RpoE is an ECF RNA polymerase sigma factor from Cereibacter sphaeroides. The site considered here was a largely helical surface in its C-terminal half, where hydrophobic side chains lie among charged ones.

Target sequence: MTDKSDRTDWVALMRAIRDHRDEAAFAELFQHFAPKVKGFLMKSGSVASQAEECAQDVMATVWQKAHLFDPSRASVATWIFTIARNRRIDGLRKDRQPEPEDLFWGPDSEPDQADVYEMQQENARLGRAIARLPEAQRALIERAFFGDLTHRELAAETGLPLGTIKSRIRLALDRLRQHMS

Starting minibinder, 94 residues: GLFEEAWARMQAYILPAARAVVRAGRGEDPDDDVEVDFTPDEARLVAETEGFAERLFDRFARRLAGRAPALTVEQVKRHFGYFQIKMAVLARLL

In silico complex, binder last:
Amino acid sequence: MTDKSDRTDWVALMRAIRDHRDEAAFAELFQHFAPKVKGFLMKSGSVASQAEECAQDVMATVWQKAHLFDPSRASVATWIFTIARNRRIDGLRKDRQPEPEDLFWGPDSEPDQADVYEMQQENARLGRAIARLPEAQRALIERAFFGDLTHRELAAETGLPLGTIKSRIRLALDRLRQHMS
Amino acid sequence: GLFEEAWARMQAYILPAARAVVRAGRGEDPDDDVEVDFTPDEARLVAETEGFAERLFDRFARRLAGRAPALTVEQVKRHFGYFQIKMAVLARLL
Repeated sequence: MTDKSDRTDWVALMRAIRDHRDEAAFAELFQHFAPKVKGFLMKSGSVASQAEECAQDVMATVWQKAHLFDPSRASVATWIFTIARNRRIDGLRKDRQPEPEDLFWGPDSEPDQADVYEMQQENARLGRAIARLPEAQRALIERAFFGDLTHRELAAETGLPLGTIKSRIRLALDRLRQHMS
Repeated sequence: GLFEEAWARMQAYILPAARAVVRAGRGEDPDDDVEVDFTPDEARLVAETEGFAERLFDRFARRLAGRAPALTVEQVKRHFGYFQIKMAVLARLL
């Protein structure tokens, strides 16, 4: 299954993890699949705060058990979502319904789940606001705040005066604030 | 160690982002190099946001890194919830 990642060879990345413990390959899988696993878990009944943690545990299992993946039997996506489904199902034993403490990610319990929920809500709020920006403003925000570039480095990279970069960032931030109100 | 170094880099994101957002909110050009005199309410928001980010960072990085011990700081920064924490930080500051 593919989108911008249609050209990504997920099987090759899984082999790199299996054979070489390739952290960059794992990180590519993580960036692509972790949000999708979280969405699946939420649609399947998991509370939002716990779906994020469970998605990370699923991806940790992918890292730990990459040697069990067999490309002749399943796609990478199918294998990862089978792990996610099975972790959800392990909390359903006969007539019991899953409780938050029945979800798999070890002994870590309730104290940090409010923070995960808040992160998810804030990310959704900002994500919607960013989606409403013109593409040039979106690219600028992404480079300035998520791309590890100082404003001076961004000016050097683009060839624009520093003052122009700063004023454009201000306008983009003003628009984001308006969209988030 | 790895987590101290990775957290220091996350923490180094928060203050410049806060400065830029606060200056923009005052109608000034944002500047990640310029110190800003935060009001008491702004300083509280920044401190609370740092605490929030630290708790998330600890949860995401340390749990996952215990299962993948060969990680570097750049891999934590780039790939293990780091972007999601940065987005949430920026959202809180705006």

Nothing was measured experimentally; all structures and binding effects were computed predictions. Each round altered the template, meaning the best design so far. Substituted residues belong to the binder, and their contact partners to the target.

## Round 1

A17I and A20Q replaced helix 1 alanines resting on target F145, while D33Q and R92Y removed salt bridges to R152 and E118. Under these substitutions, predicted affinity moved sharply downward. No reliable pose emerged, so crowding and lost charge pairing remained equally possible causes.

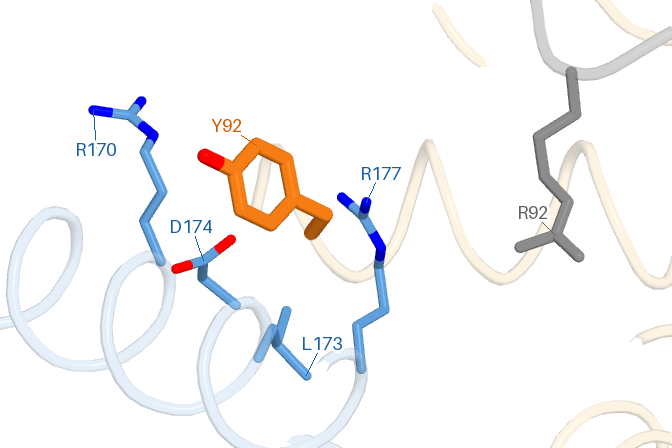
R92Y in superposition near target R170, L173, D174 and R177, with the old side chain gray, the new orange and the target residues blue. Dashes in these pictures mark polar contacts in a single prediction; the text goes by what most predictions agree on, which may be fewer bonds.

## Round 2

The binder was changed by P30E, R59H and Q84N. P30 had touched K166, I169 and R170; R59, D112 and V116; and Q84, M119 and N123. No net effect on binding was predicted. E30 met H151 and K166, H59 kept the same partners, and N84 added a hydrogen bond to E53, perhaps offsetting lost proline packing.

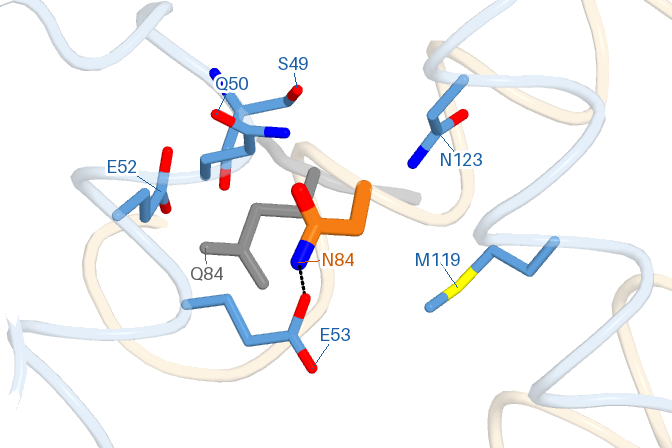
Q84N with target S49, E53, M119 and N123.

## Round 3

D32H altered a loop contact with H151, and L90V shortened a helix 4 leucine lying against L126, F145 and F146. The computed verdict was severe impairment. The complex could not be modelled reliably, leaving each substitution's share unknown.

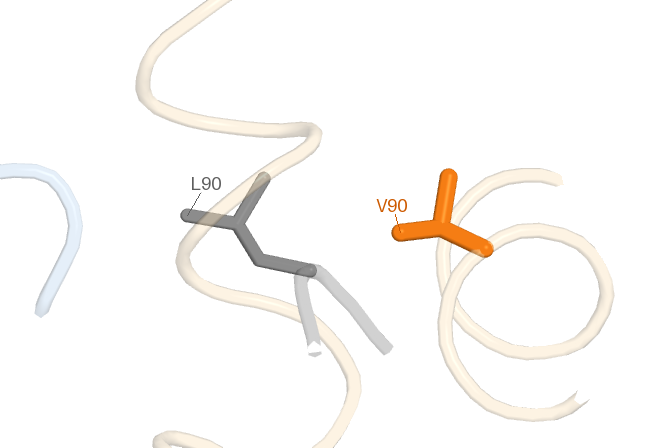
L90V in superposition, with no target residue close enough to draw.

## Round 4

A20I enlarged the alanine on F145, and R92K exchanged the cation paired with E118. The variant's affinity was estimated to be close to the template's. I20 additionally reached H151, and K92 preserved the salt bridge, suggesting that either cation could serve.

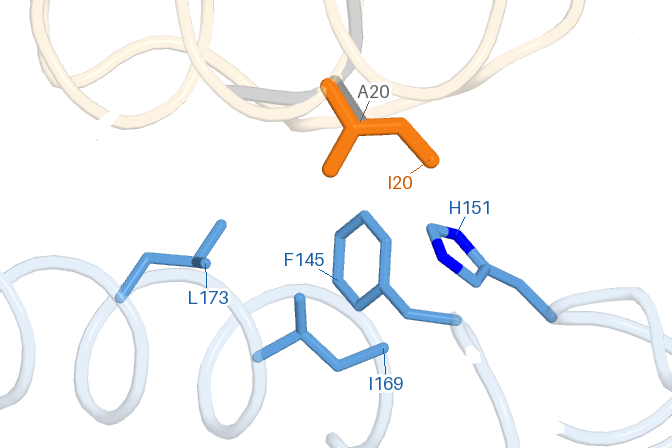
A20I in superposition, with target F145, H151, I169 and L173.

## Round 5

D29Q, R59N, F60S and A70R came together. D29 had touched K166, R59 both D112 and V116, and F60 M119; A70 had no regular partner. Versus the template, the variant was predicted to bind far worse. Without a dependable pose, contacts could not explain the loss.

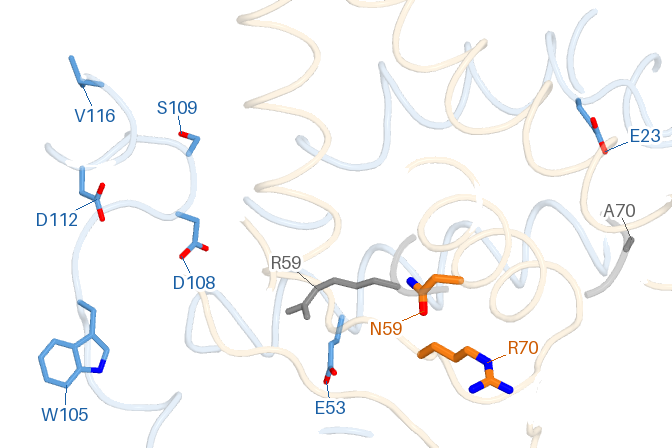
R59N and A70R with target residues including E23, W105, D112 and V116.

## Round 6

Y13W and A20F enlarged two neighbours of target F145. The pair underperformed the template in prediction. W13 stayed on F145 and hydrogen-bonded to its backbone, while F20 reached H151, K166, I169 and L173. Binder A24 and D29 lost contacts, so the added bulk may have displaced existing packing.

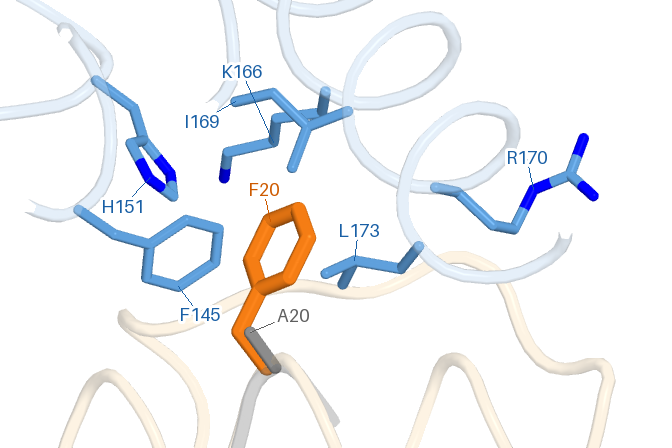
A20F in superposition, with target F145, H151, K166, I169 and L173.

## Round 7

Y13E and A20N changed the same F145 contacts, alongside G51A and A70E away from the interface. Predicted affinity fell steeply. E13 lay near the similarly charged D148, and N20 only grazed H151 and L173. Repulsion and poorer cover for the hydrophobic F145 ring probably both contributed.

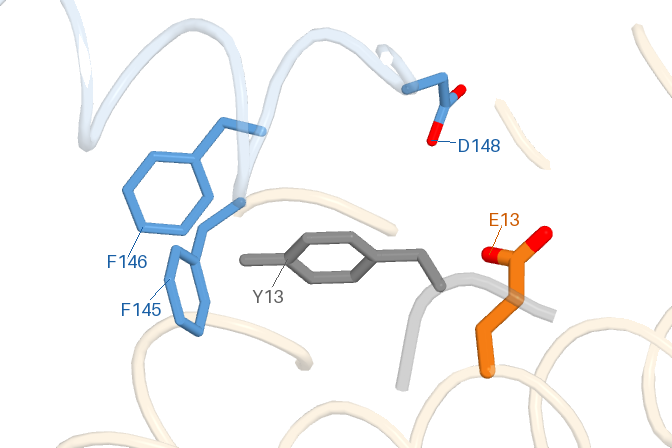
Y13E with target F145, F146 and D148.

## Round 8

P30D replaced the proline against K166, I169 and R170, and R92K again changed the partner of E118. What followed for modelled binding was impairment. D30 hydrogen-bonded to H151 and K166 but left I169 and R170, and binder D31 lost its salt bridge. K92 kept its own, making D30 the likelier cause, although the contacts did not explain why glutamate had been tolerated in round 2.

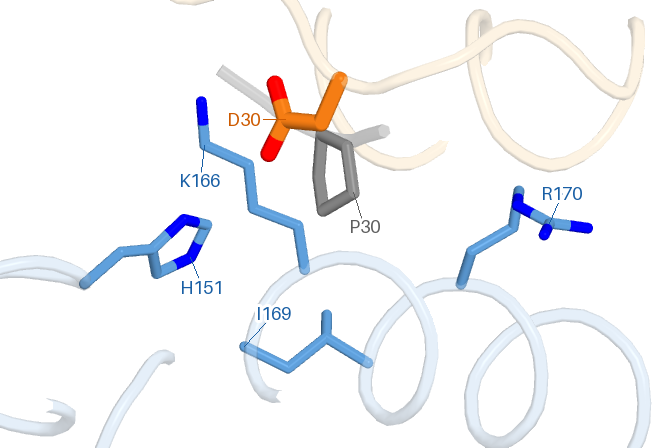
P30D with target H151, K166, I169 and R170.

## Round 9

G25R replaced a glycine that skimmed R177, and H79D a histidine without a lasting partner. The prediction was a probable wash. R25 lay against R177, perhaps compensating for binder V21's lost hydrogen bond to it, while D79 remained unengaged.

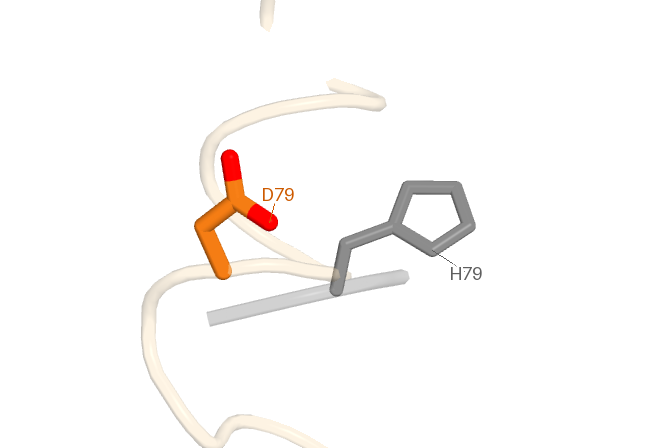
H79D in superposition, with no target residue within drawing range.

## Round 10

F52H changed a helix 2 ring lying on D115, E118 and M119; R67K changed an unengaged arginine. Estimated affinity stayed near the template's. H52 gave up M119 for a hydrogen bond to E122, possibly an even trade, and K67 met E23 and W63.

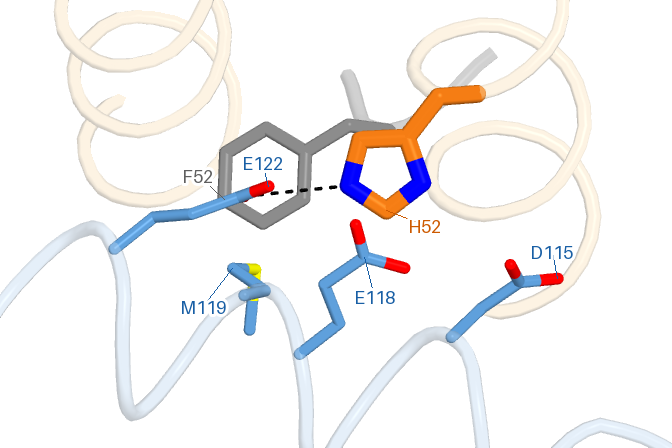
F52H with target D115, E118, M119 and E122.

## Round 11

P16R, A20H, G25R and F83R were combined. P16 had lacked a stable contact, A20 lay on F145, G25 brushed R177, and F83 rested on F146. The variant was predicted to bind better and became the template.

R16 hydrogen-bonded to the backbone of A144 and L149, and H20 kept F145 while hydrogen-bonding to H151. R83 retained F146 and gained a salt bridge to E142, whereas R25 met R177 despite their like charges. Polar bonds around preserved aromatic packing plausibly explained the gain, though no substitution was isolated.

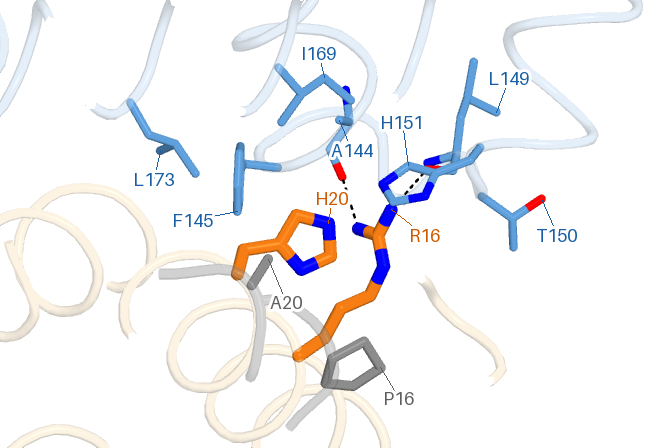
A20H and P16R with target A144, F145, L149 and H151.

## Round 12

Y13M removed the ring on F145, R63K altered an arginine paired with E53 and D57, and L64Q replaced an unengaged leucine. In prediction, the set fell far short of the template. K63 paired with D102 and binder Q64 with target Q64, but M13 lost contact and binder R16 lost its bonds to the target backbone. The tyrosine may have helped seat helix 1.

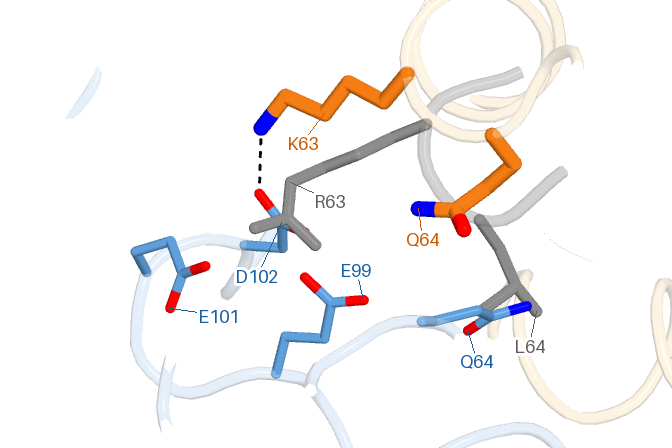
R63K and L64Q in superposition, with target Q64, E99, E101 and D102.

## Round 13

R62L and R67E replaced helix 2 arginines, the first unengaged and the second grazing target Q64. Predicted affinity hardly moved. L62 met A77 and F81, and E67 made a backbone hydrogen bond with R7, contacts that apparently added little.

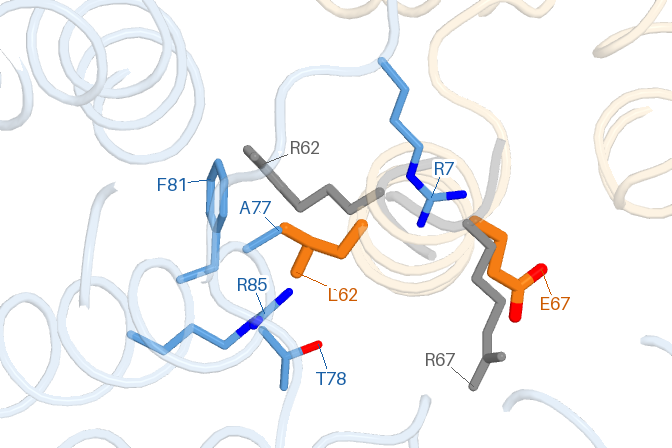
R67E and R62L in superposition, with target R7, A77 and F81.

## Round 14

The binder was changed by F52H, at the ring on D115, E118 and M119, and Q84Y, beside E52, M119 and N123. Severe impairment of binding was predicted. H52 kept D115 and M119, while Y84 reached P100 and Q120 in a different pose. Since F52H had been tolerated earlier, the tyrosine's bulk was the likelier cause.

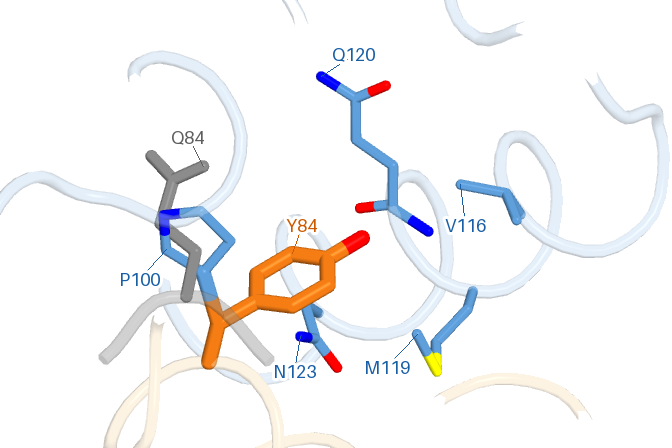
Q84Y in superposition, with target P100, M119, Q120 and N123.

## Round 15

A68N altered a free loop position, L90F the leucine on L126 and F145, and L94H the leucine on L176 and M180. The computed result was roughly a draw. N68 stayed free, H94 kept both partners, and F90 added I141, F146, L173 and L176. Packing lost at binder A17, P30 and F60 may have cancelled any benefit.

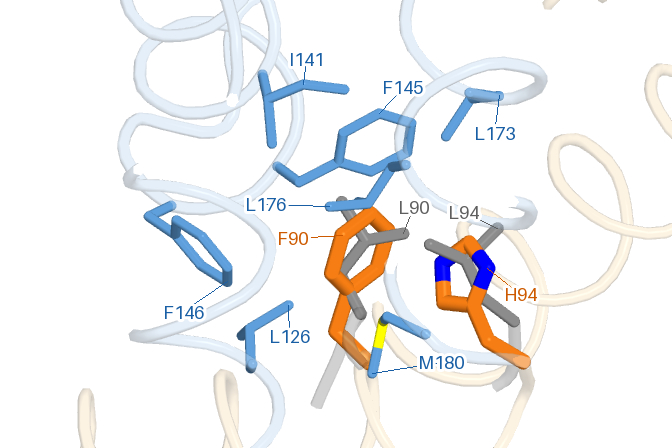
L90F and L94H with target L126, F145, F146, L176 and M180.

## Round 16

A24R lengthened a helix 1 alanine on L173, and L56H replaced a helix 2 leucine against D115, V116 and M119. Affinity was estimated to be higher, and this variant became the template. R24 kept L173 and formed a salt bridge with D174, despite nearby R177. H56 left V116 but hydrogen-bonded to the D115 backbone. Arginine's long stem and charged tip seemed suited to adjacent nonpolar and acidic partners, although either substitution could have contributed.

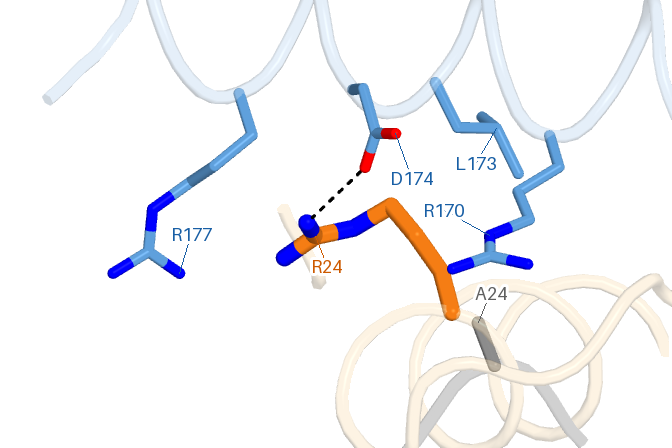
A24R with target R170, L173, D174 and R177.

## Round 17

A17M, D32T, L71M and R92S were made together. A17 had touched F145, D32 had hydrogen-bonded to H151, L71 had been free, and R92 had paired with E118. Versus the template, far weaker binding was predicted, with no trustworthy pose. As in round 1, enlargement at 17 and charge loss at 92 coincided and could not be separated.

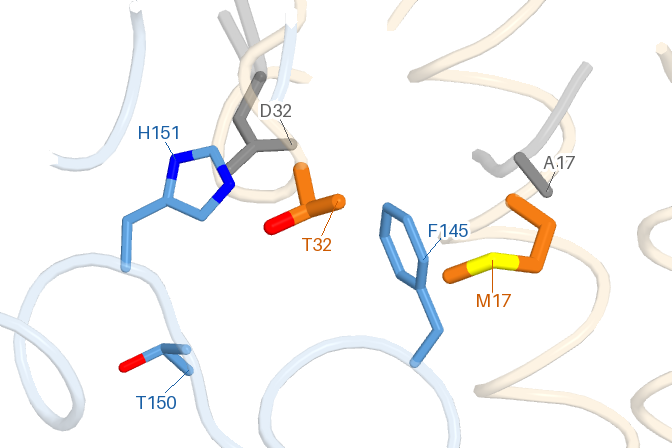
D32T and A17M with target F145, T150 and H151.

## Round 18

Q84R replaced a glutamine now only brushing M119 and N123, and L90I reshaped the leucine on L126 and F145. The pair greatly underperformed the template in prediction. The pose changed, with R84 bonding to the backbone of L103, F104 and W105 and I90 adding F146. A large residue at 84 may again have unseated the binder, though β-branching in helix 4 was also suspect.

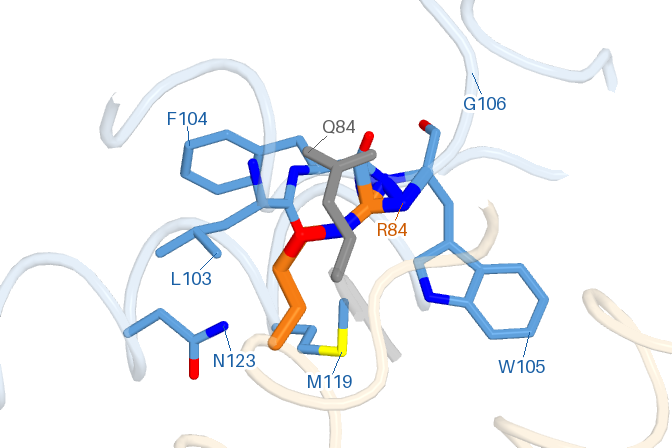
Q84R in superposition, with target L103, F104, W105 and N123.

## Round 19

H56L restored leucine beside D115 and M119, K77R exchanged the helix 3 cation paired with D148, and F80P replaced an unengaged residue early in helix 4. Predicted affinity moved slightly upward, and all three were kept. L56 regained V116 and reached W105, R77 held the salt bridge, and P80 remained unengaged. Fuller hydrophobic packing may have helped, and the reversal hinted that A24R had mattered more than L56H in round 16.

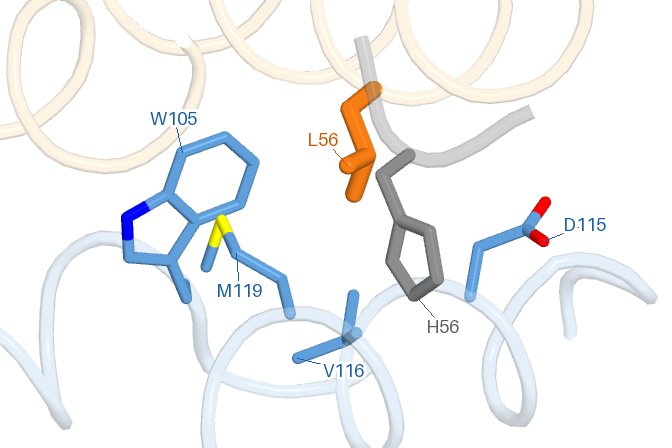
H56L with target W105, D115, V116 and M119.

## The resulting interface

Round 19 gave the best design, predicted to bind far better than the start. It carried P16R, A20H, A24R, G25R, K77R, F80P and F83R.

Final sequence: GLFEEAWARMQAYILRAARHVVRRRRGEDPDDDVEVDFTPDEARLVAETEGFAERLFDRFARRLAGRAPALTVEQVRRHPGYRQIKMAVLARLL

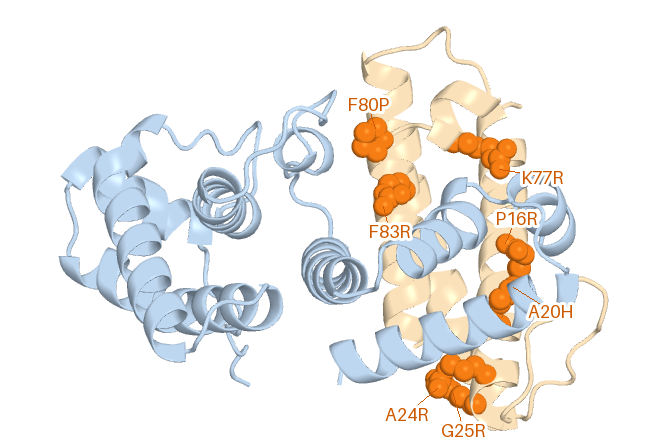
The final complex, with the target pale blue, the binder pale orange and side chains differing from the start as orange spheres.

The predictions favored nonpolar cover for target L126, F145 and F146, supplied by binder Y13, a small A17, M87 and leucine or phenylalanine at 90. Around that patch they favored side chains making polar bonds: arginine at 16 to the target backbone, histidine at 20 to H151, and cations at 24, 83, 77 and 86 facing D174, E142 and D148.

The preferred designs also kept the acidic binder loop from 29 to 33, with its proline, against target H151, R152, K166 and R170. Hydrophobic residues at binder 52, 56 and 60 covered the surface around target W105, V116 and M119, with cations at 55, 59 and 92 meeting nearby acids.

Since substitutions always came in groups, the cautions remained inferences. The predictions disfavored sets that replaced binder Y13 or D32, enlarged A17 or Q84, put a β-branched residue at 90, or removed the charge at 92. New contacts counted for little when established ones were displaced to make them.